The target was a YHS domain-containing protein from Betaproteobacteria.

Target sequence: MTEKVKDVVCGMEVDAASFAHDYAGSRYAFCSAQCRDRFLSHPHLFIGLHGRPAPKQEGRSVLKQRSFELNAPLAPEQAHTVIEHVKTLMGIEAVEAEEARVRITYDLLQVSAEDIESALVAAGAKLGVGWATALKRGFVHFTEECEVGNLEVGPRFGSQRSPGGASCHGKH

Starting minibinder sequence: SREKILEELRKRVKPKADKLVAEYKKIEKLSDLDVERYLEEFFKIVEDEVRKLGLSEEEVSEYKAEVALWFFAQGYLSFLFFNQ

Predicted complex (target, then binder):
């Protein structure tokens, strides 16, 4: 019988050898490189720290709804390809493409806006250009890293730096 | 001169930007869509004022960025982070 373990990021049962990685004296397995990389970046979203349960262990989700501007409207077949590709990411709840805008609802615990932008580009979309669009993307990336960093350590300890090295002021 | 232009743009933008900030501070907890709408409205205010000066498209692009960044350094962006 093949040993099955739970991917702590998405909750799926997977082969114990699937994308396996050792962390803090324990072996973890994942359904995909996405879940493994999310765990490695922010492990304490998914496993407890200092006797405190992780947000994911408490059954939490952090739903975001954001618009992603493209440089041009998508042709119908291109829109289909883009939507289907983005839906392969763990944590995507809804994807709507209309004209040069893609609106996506997602769980920040499993996927970030930056990950979604990479998936859009990988599917053949081109992101909107210009200083305003770039600034919005940068602001969203920064605030999401602060939010997940604060969730990892909890509100009472809200001075912790995010894993990407950014300094954040905690909410709460 | 460049510095005089920036100073004039800041004076023109400030009352409209202050009004916009005041409107969004009334929202107890800003949604993701509220943040998007605020940013779009803010960038429109800056662009409209820059375009009134009759500058070249290259100059418009430069001044838009410099004015917006100056206001963001003054807290016109960071308040969104603390109001969510």
């Amino acid at each position: 019988m093949t040993e099955k373990v739970k991917d702590v990021v998405c909750g799926m049962e997977v082969d114990a050898a699937s994308f396996a990685h050792d962390y803090a004296g324990s072996r973890y397995a994942f359904c995909s490189a996405q879940c493994r990389d999310r765990f490695l970046s922010h492990p304490h979203l998914f496993i407890g720290l200092h006797g405190r349960p992780a947000p994911k262990q408490e059954g939490r989700s952090v739903l975001k709804q954001r618009s992603f501007e493209l440089n041009a409207p998508l042709a119908p077949e291109q829109a289909h390809t883009v939507i289907e590709h983005v839906k392969t990411l763990m944590g995507i709840e809804a994807v709507e493409a209309e004209e040069a805008r893609v609106r996506i609802t997602y769980d920040l615990l499993q996927v970030s806006a930056e990950d979604i932008e990479s998936a859009l580009v990988a599917a053949g979309a081109k992101l909107g250009v210009g200083w305003a669009t770039a600034l919005k993307r940068g602001f969203v990336h920064f605030t999401e890293e602060c939010e997940v960093g604060n969730l990892e350590v909890g509100p009472r300890f809200g001075s912790q730096r995010s894993p990407g090295g950014a300094s954040c002021h905690g909410k709460h | 001169s460049r510095e005089k232009i920036l100073e004039e743009l800041r004076k023109r933008v400030k009352p409209k930007a202050d009004k916009l900030v005041a409107e969004y501070k009334k929202i107890e907890k800003l949604s993701d869509l509220d943040v998007e709408r605020y940013l779009e409205e803010f960038f429109k205010i800056v662009e409209d004022e820059v375009r009134k000066l009759g500058l070249s498209e290259e100059e418009v692009s430069e001044y838009k960025a410099e004015v917006a960044l100056w206001f963001f350094a003054q807290g016109y962006l960071s308040f969104l982070f603390f109001n969510q």

All structures and outcomes described here were predicted by a model, and none was checked by experiment.

The first candidate changed binder leucine 39 to arginine in helix 2, where the leucine had rested against target Lys136. It scored far below the starting design, which remained the baseline. No reliable binding arrangement emerged. Arginine probably brought an unwelcome positive charge next to the lysine, in place of a hydrophobic contact.

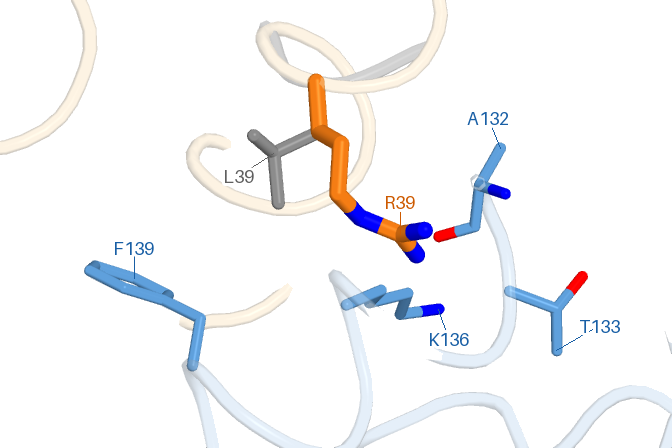
Leucine 39 to arginine is overlaid on the baseline pose, with the old side chain in gray, the new one in orange and target Ala132, Thr133, Lys136 and Phe139 in blue. In every panel, a dashed line is a polar contact in that particular model; the text follows the consensus of the predictions, so the two can differ.

The next candidate combined phenylalanine 43 to methionine in helix 2 with leucine 77 to phenylalanine in helix 4. Binder Phe43 had contacted target Trp131 and Ala132, and binder Leu77 had met target Phe139. This candidate was expected to be a much weaker binder, and its placement on the target was uncertain. Both positions stayed hydrophobic, which suggested that shape mattered at one or both.

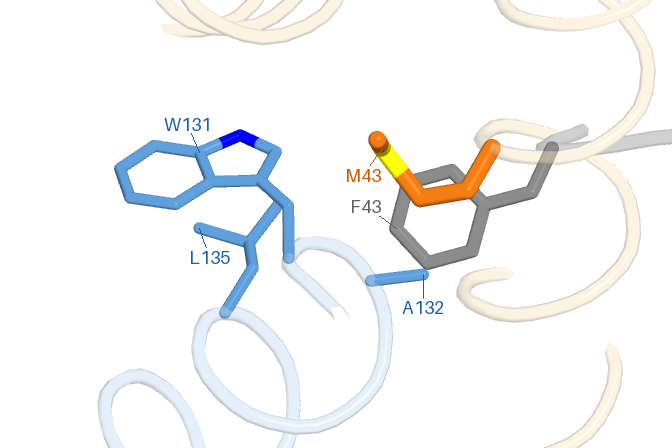
Phenylalanine 43 to methionine is shown with target Trp131, Ala132 and Leu135.

Binder leucine 33 to arginine, in helix 2, was paired with leucine 77 to methionine. The first leucine had only grazed target Gln65, while the second lay against target Phe139. The pair scored far below the baseline and gave no dependable model of the complex. Added positive charge near target Lys64 and Arg66, or a poorer fit against Phe139, could have been responsible.

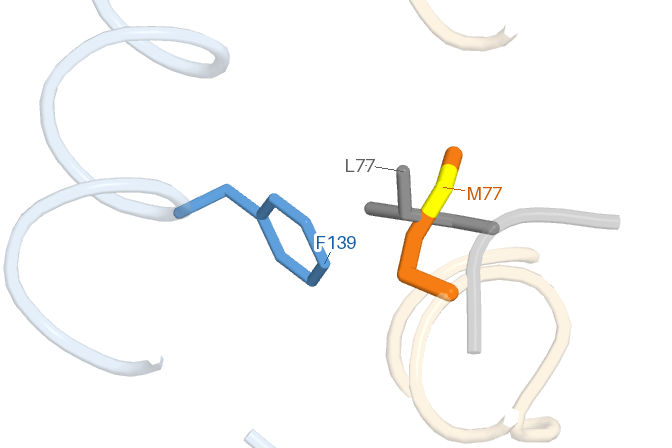
Leucine 77 to methionine is shown beside target Phe139.

Another candidate carried glutamate 40 to aspartate in helix 2 and phenylalanine 72 to isoleucine in helix 3. Binder Glu40 had formed a salt bridge with target Arg101 while lying near the like-charged target Glu69, and binder Phe72 had contacted target Leu135. The candidate scored above the baseline, and both replacements were carried forward. Asp40 remained near Glu69 but now paired with target Lys136, whereas Ile72 hardly reached Leu135. Lys136 also came to rest against binder Phe43 instead of binder Glu36. The shorter acid may have positioned this lysine more favorably, although neither replacement was examined alone.

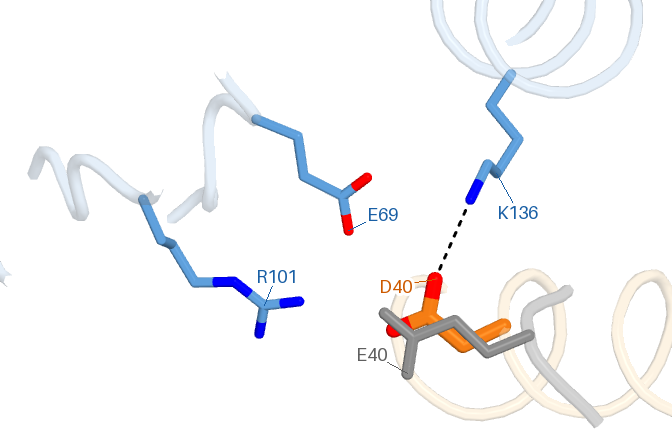
Glutamate 40 to aspartate is shown with target Glu69, Arg101 and Lys136.

On this baseline, binder glutamate 36 was changed to histidine in helix 2. The glutamate had lain against target Ser67, hydrogen-bonded to it and formed salt bridges with target Arg101 and Arg103. A much weaker binder was predicted. His36 contacted only target Arg66, and binder Phe82 lost its contact with target His172. A largely neutral ring presumably could not stand in for a carboxylate on these arginine-rich strands.

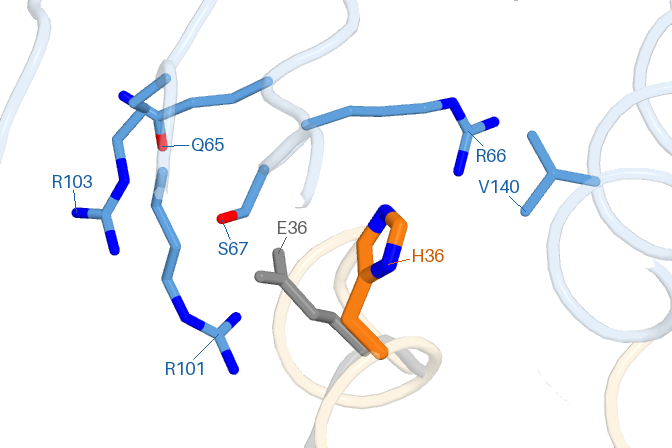
Glutamate 36 to histidine is shown with target Arg66, Ser67, Arg101 and Arg103.

Binder phenylalanine 43 to glutamine replaced a ring that sat against target Ala132, Leu135 and Lys136. This candidate scored below the baseline. Gln43 kept only Ala132 as a partner, adding a hydrogen bond to its backbone. Elsewhere, binder Val35 and Leu77 reached target Phe139 and Leu135, respectively, and binder Glu36 paired with target Lys136, while binder Phe82 left target His172. The gains apparently did not make up for the broad nonpolar surface of the ring.

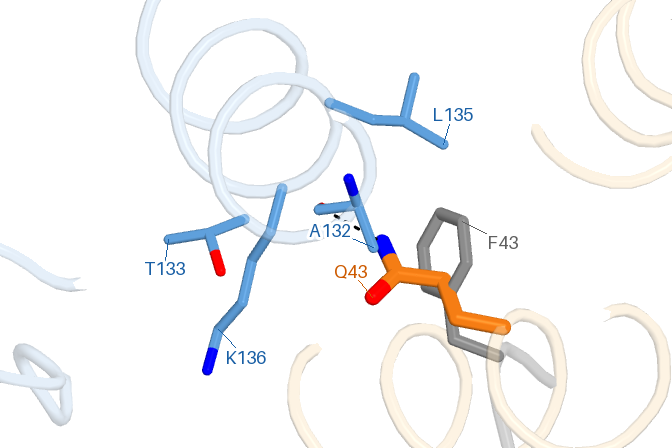
Phenylalanine 43 to glutamine is shown with target Ala132, Thr133, Leu135 and Lys136.

Glutamate 36 to tyrosine was then combined with phenylalanine 43 to aspartate. The binder's glutamate had engaged target Ser67, Arg101 and Arg103, and its phenylalanine had covered target Ala132, Leu135 and Lys136. The combination fell far below the baseline and could not be placed with confidence. Removing salt bridges and putting a charge on a hydrophobic patch were both plausible causes, but their shares could not be separated.

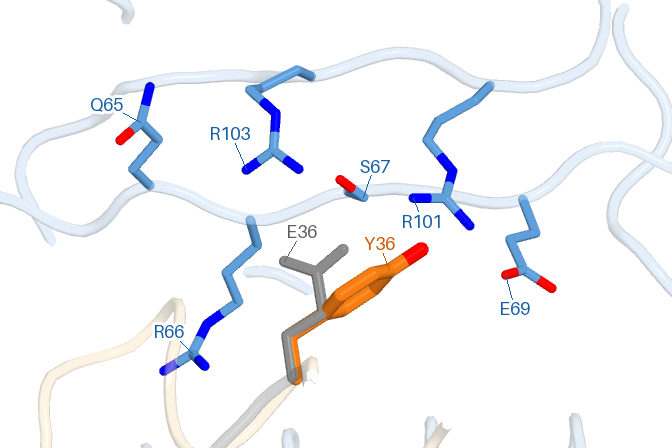
Glutamate 36 to tyrosine is overlaid on the baseline pose near target Ser67, Glu69, Arg101 and Arg103.

The following candidate joined glutamate 36 to asparagine with phenylalanine 82 to leucine in helix 4. Binder Glu36 had held the same serine and arginines, and binder Phe82 had touched target His172. It was expected to be a far weaker binder, and no convincing complex was obtained. Asparagine, being shorter and uncharged, could not have kept the salt bridges, though the leucine may also have contributed.

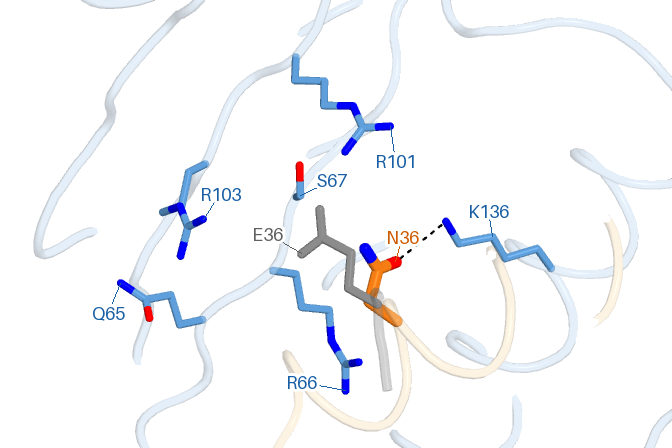
Glutamate 36 to asparagine is shown with target Ser67, Arg101, Arg103 and Lys136.

Leucine 39 to methionine was introduced together with phenylalanine 82 to histidine. In the baseline, binder Leu39 lay against target Lys136 and Phe139, and binder Phe82 against target His172. This candidate scored far above the baseline and took its place. Met39 kept both of the leucine's partners, while His82 made no lasting contact with the target. Further along helix 2, binder Val46 met target Trp131 and binder Glu47 hydrogen-bonded to it, although binder Asp32 lost its salt bridge with target Lys64. The flexible, unbranched methionine may have let the helix settle closer to Trp131, but the gain could be assigned only to the pair.

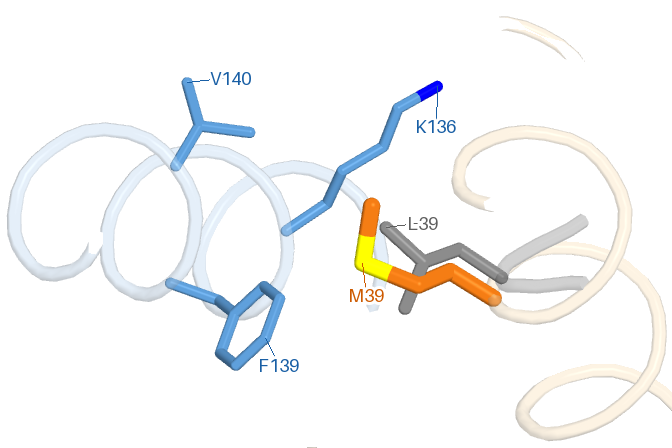
Leucine 39 to methionine is shown with target Lys136, Phe139 and Val140.

Next came aspartate 32 to threonine and glutamate 36 to threonine, both in binder helix 2. Asp32 had contacted target Lys64 and hydrogen-bonded to the backbone of target Gln65. Glu36 had a hydrogen bond to target Ser67 and a salt bridge with target Arg103. The candidate scored far below the baseline, with its binding position unresolved. Two short, neutral, branched side chains probably lacked both the reach and the charge to hold the target strands.

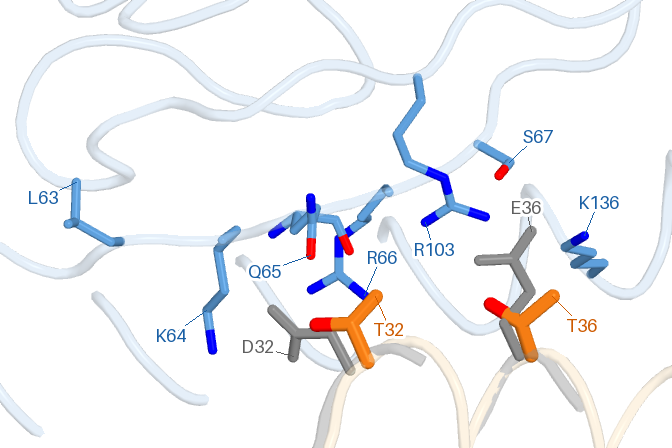
Aspartate 32 to threonine and glutamate 36 to threonine are overlaid on the baseline pose near target Lys64, Gln65, Ser67 and Arg103.

Binder phenylalanine 43 was changed to glutamate, at a stage when its ring contacted target Trp131, Ala132, Leu135 and Lys136. The result was expected to be a much weaker binder. The model found no trustworthy placement for it. Despite the nearby lysine, this patch was mostly nonpolar, and stripping water from a carboxylate to bury it there was likely costly.

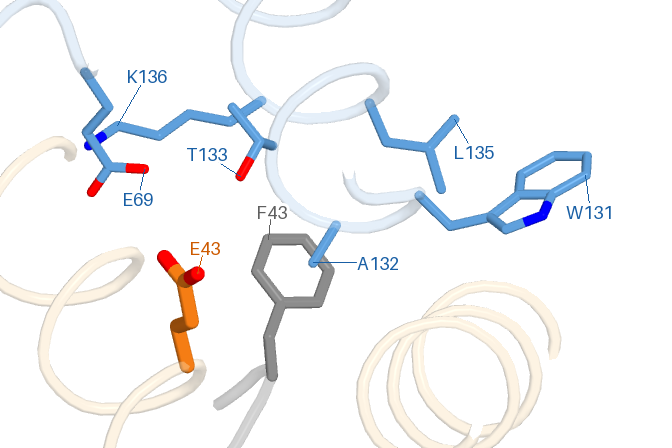
Phenylalanine 43 to glutamate is shown with target Glu69, Trp131, Ala132, Leu135 and Lys136.

Aspartate 32 to glutamine altered the binder residue that touched target Lys64 and bonded to the backbone of target Gln65. This single replacement scored far below the baseline. Gln32 stayed against Lys64 but lacked the backbone hydrogen bond. In addition, binder Glu36 separated from target Ser67, and binder Leu80 from target Phe139. The short aspartate therefore seemed to align this end of helix 2 with the target strand, supporting its neighbor's contacts as well as its own.

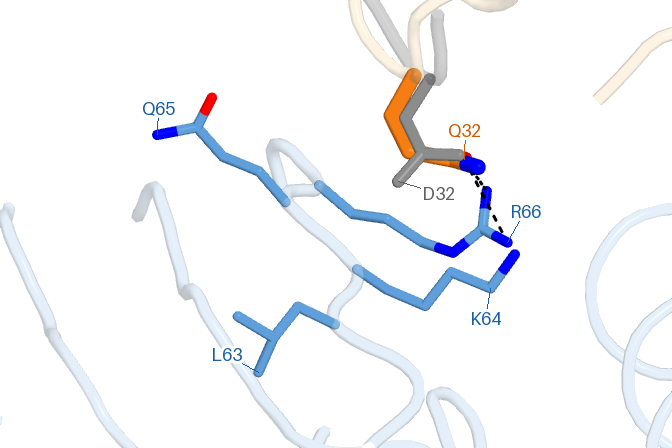
Aspartate 32 to glutamine is shown with target Leu63, Lys64, Gln65 and Arg66.

In helix 3, the binder's own lysine 64, which had leaned on target Trp131, was changed to glycine. The candidate was expected to be a stronger binder and became the baseline. Gly64 made almost no contact with Trp131, while binder Glu47 exchanged its hydrogen bond to that residue for close packing. Binder Phe81 also took over from binder Leu80 at target Phe139. Glycine usually destabilizes a helix, but removing the side chain here may have given the tryptophan room to sit against helix 2.

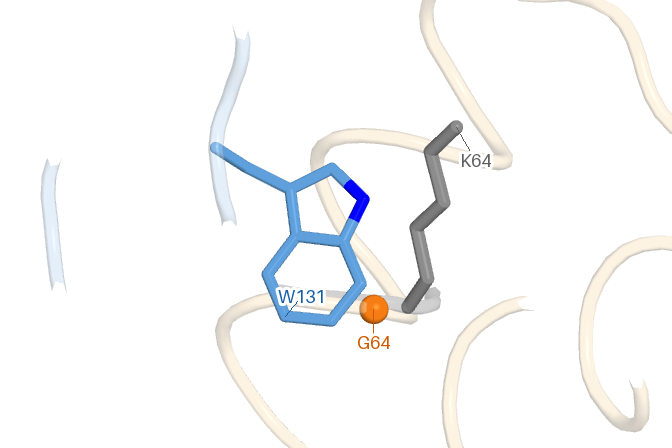
Binder lysine 64 to glycine is shown beside target Trp131.

Valine 46 to isoleucine and alanine 65 to leucine enlarged two binder residues, in helices 2 and 3, that both touched target Trp131. The candidate scored about level with the baseline and was not retained. Both new residues kept that contact, Leu65 also reached target Leu135, and binder Leu80 returned to target Phe139. However, binder Glu47 and Leu69 lost their respective contacts with Trp131 and Leu135. The extra bulk appeared mainly to trade one set of contacts for another.

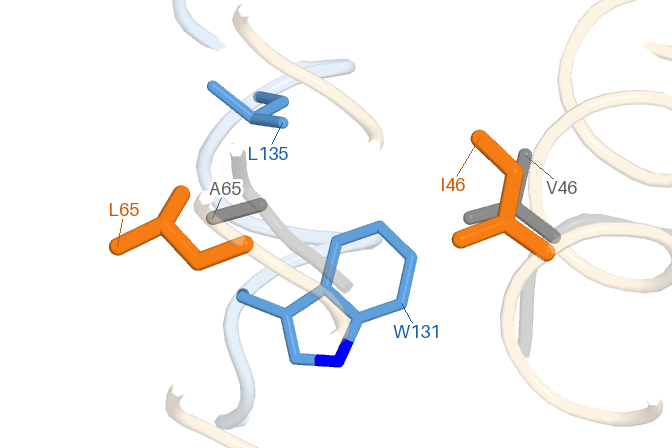
Alanine 65 to leucine and valine 46 to isoleucine are shown with target Trp131 and Leu135.

Binder glycine 64, which only brushed target Trp131, was then changed to threonine. A weaker binder was predicted. Thr64 did contact the tryptophan, but the binder shifted on the target, and its Val46 and Glu47 both lost touch with that ring. Together with the earlier comparison to lysine, this suggested that a side chain here competed with helix 2 for Trp131.

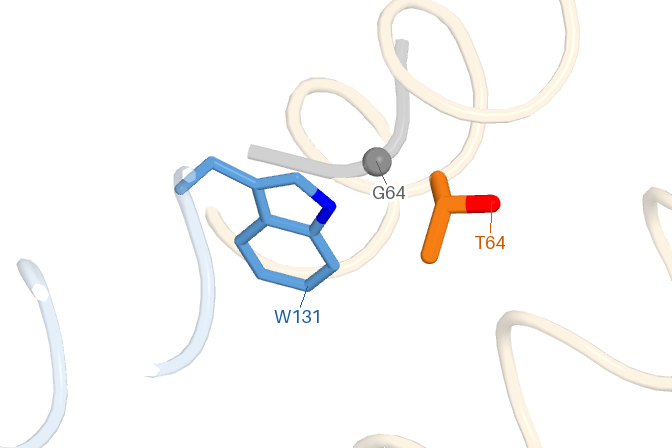
Glycine 64 to threonine is shown beside target Trp131.

Glutamate 47 to aspartate was combined with alanine 65 to leucine, at two binder positions bordering target Trp131. Predicted binding was essentially unchanged, and the baseline was kept. Asp47 both touched and hydrogen-bonded to Trp131, and Leu65 spanned Trp131 and target Leu135. Binder Leu33 and Ile72 also gained contacts with target Gln65 and Leu135, respectively. The contacts did not explain why these additions brought no benefit.

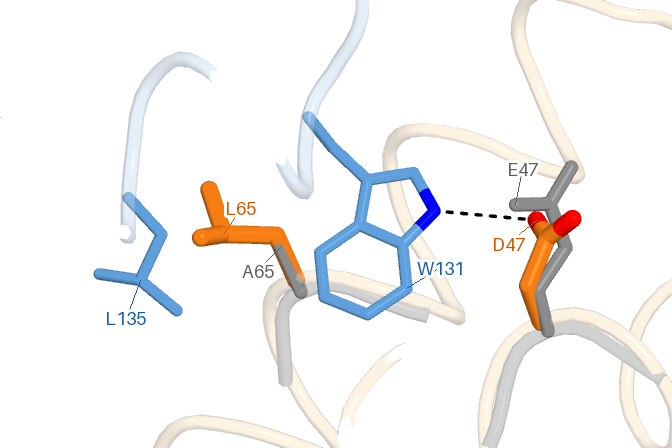
Alanine 65 to leucine and glutamate 47 to aspartate are shown with target Trp131 and Leu135.

A further candidate carried aspartate 32 to histidine and glutamate 36 to histidine. Binder Asp32 had contacted target Lys64 and Gln65, bonding to the latter's backbone. Binder Glu36 had bonded to the backbone and side chain of target Ser67 and paired with target Arg103. The candidate scored below the baseline. His32 lay against Lys64 and hydrogen-bonded to it, while His36 rested on target Arg66 and Lys136. These contacts probably compensated only in part for the lost backbone bonds and salt bridge.

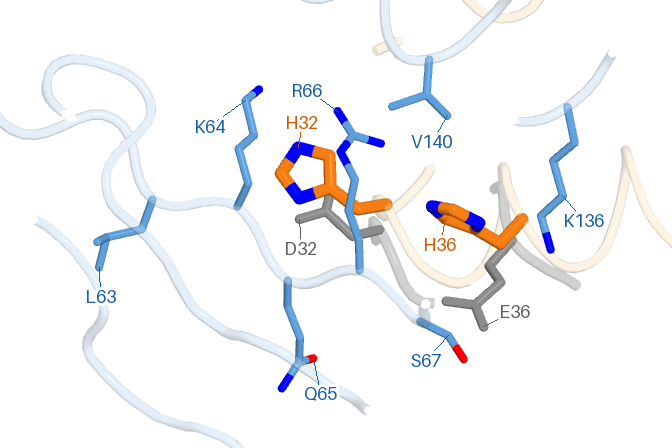
Glutamate 36 to histidine and aspartate 32 to histidine are shown with target Lys64, Gln65, Arg66, Ser67 and Lys136.

Binder histidine 82, which had no persistent partner on the target, was changed to glutamine. The candidate scored about the same as the baseline and was not adopted. Gln82 likewise found no stable contact, so the choice between these polar residues seemed to matter little.

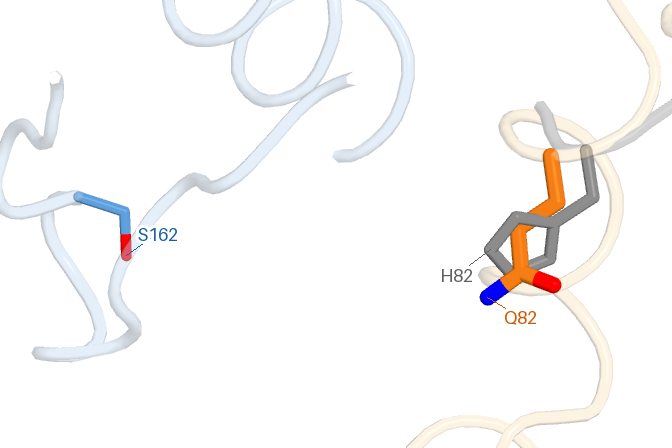
Histidine 82 to glutamine is shown with target Ser162.

The best design overall carried leucine 39 to methionine, glutamate 40 to aspartate, lysine 64 to glycine, phenylalanine 72 to isoleucine and phenylalanine 82 to histidine. It was expected to be a much stronger binder than the starting design, and its interface was modelled with confidence.

Final sequence: SREKILEELRKRVKPKADKLVAEYKKIEKLSDLDVERYMDEFFKIVEDEVRKLGLSEEEVSEYGAEVALWFIAQGYLSFLFHNQ

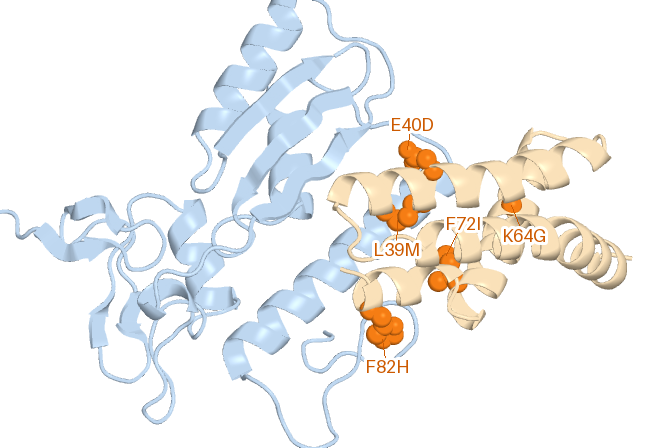
The whole final complex is shown with the target in pale blue, the binder in pale orange and the side chains that differ from the start as orange spheres.

Taken together, the predictions favored a binder that offered acidic side chains to the target's strands and a hydrophobic face to its helix. On the strands, they favored binder Asp32 bonding to the backbone of target Gln65, and binder Glu36 engaging target Ser67 and Arg103. Every candidate that gave up either acid scored lower. Along the target helix from Trp131 to Phe139, they favored aromatic Phe43 and a nonpolar residue at binder position 39, with binder Leu77 and Phe81 covering Phe139 and binder Asp40 pairing with target Lys136. Support for binder Met39, Asp40, Ile72 and His82 came only from paired replacements.

Around target Trp131, the predictions favored leaving space with glycine at binder position 64, while binder Phe43, Val46, Glu47, Ala65 and Ala68 surrounded the ring. Candidates with more bulk at binder positions 46 or 65 gained nothing, and position 82 accepted histidine or glutamine alike. The changes to avoid in the binder, according to the predictions, were removing the acids at 32 and 36, placing arginine at 39, putting a polar or charged residue at 43, and filling the space at 64 with lysine or threonine.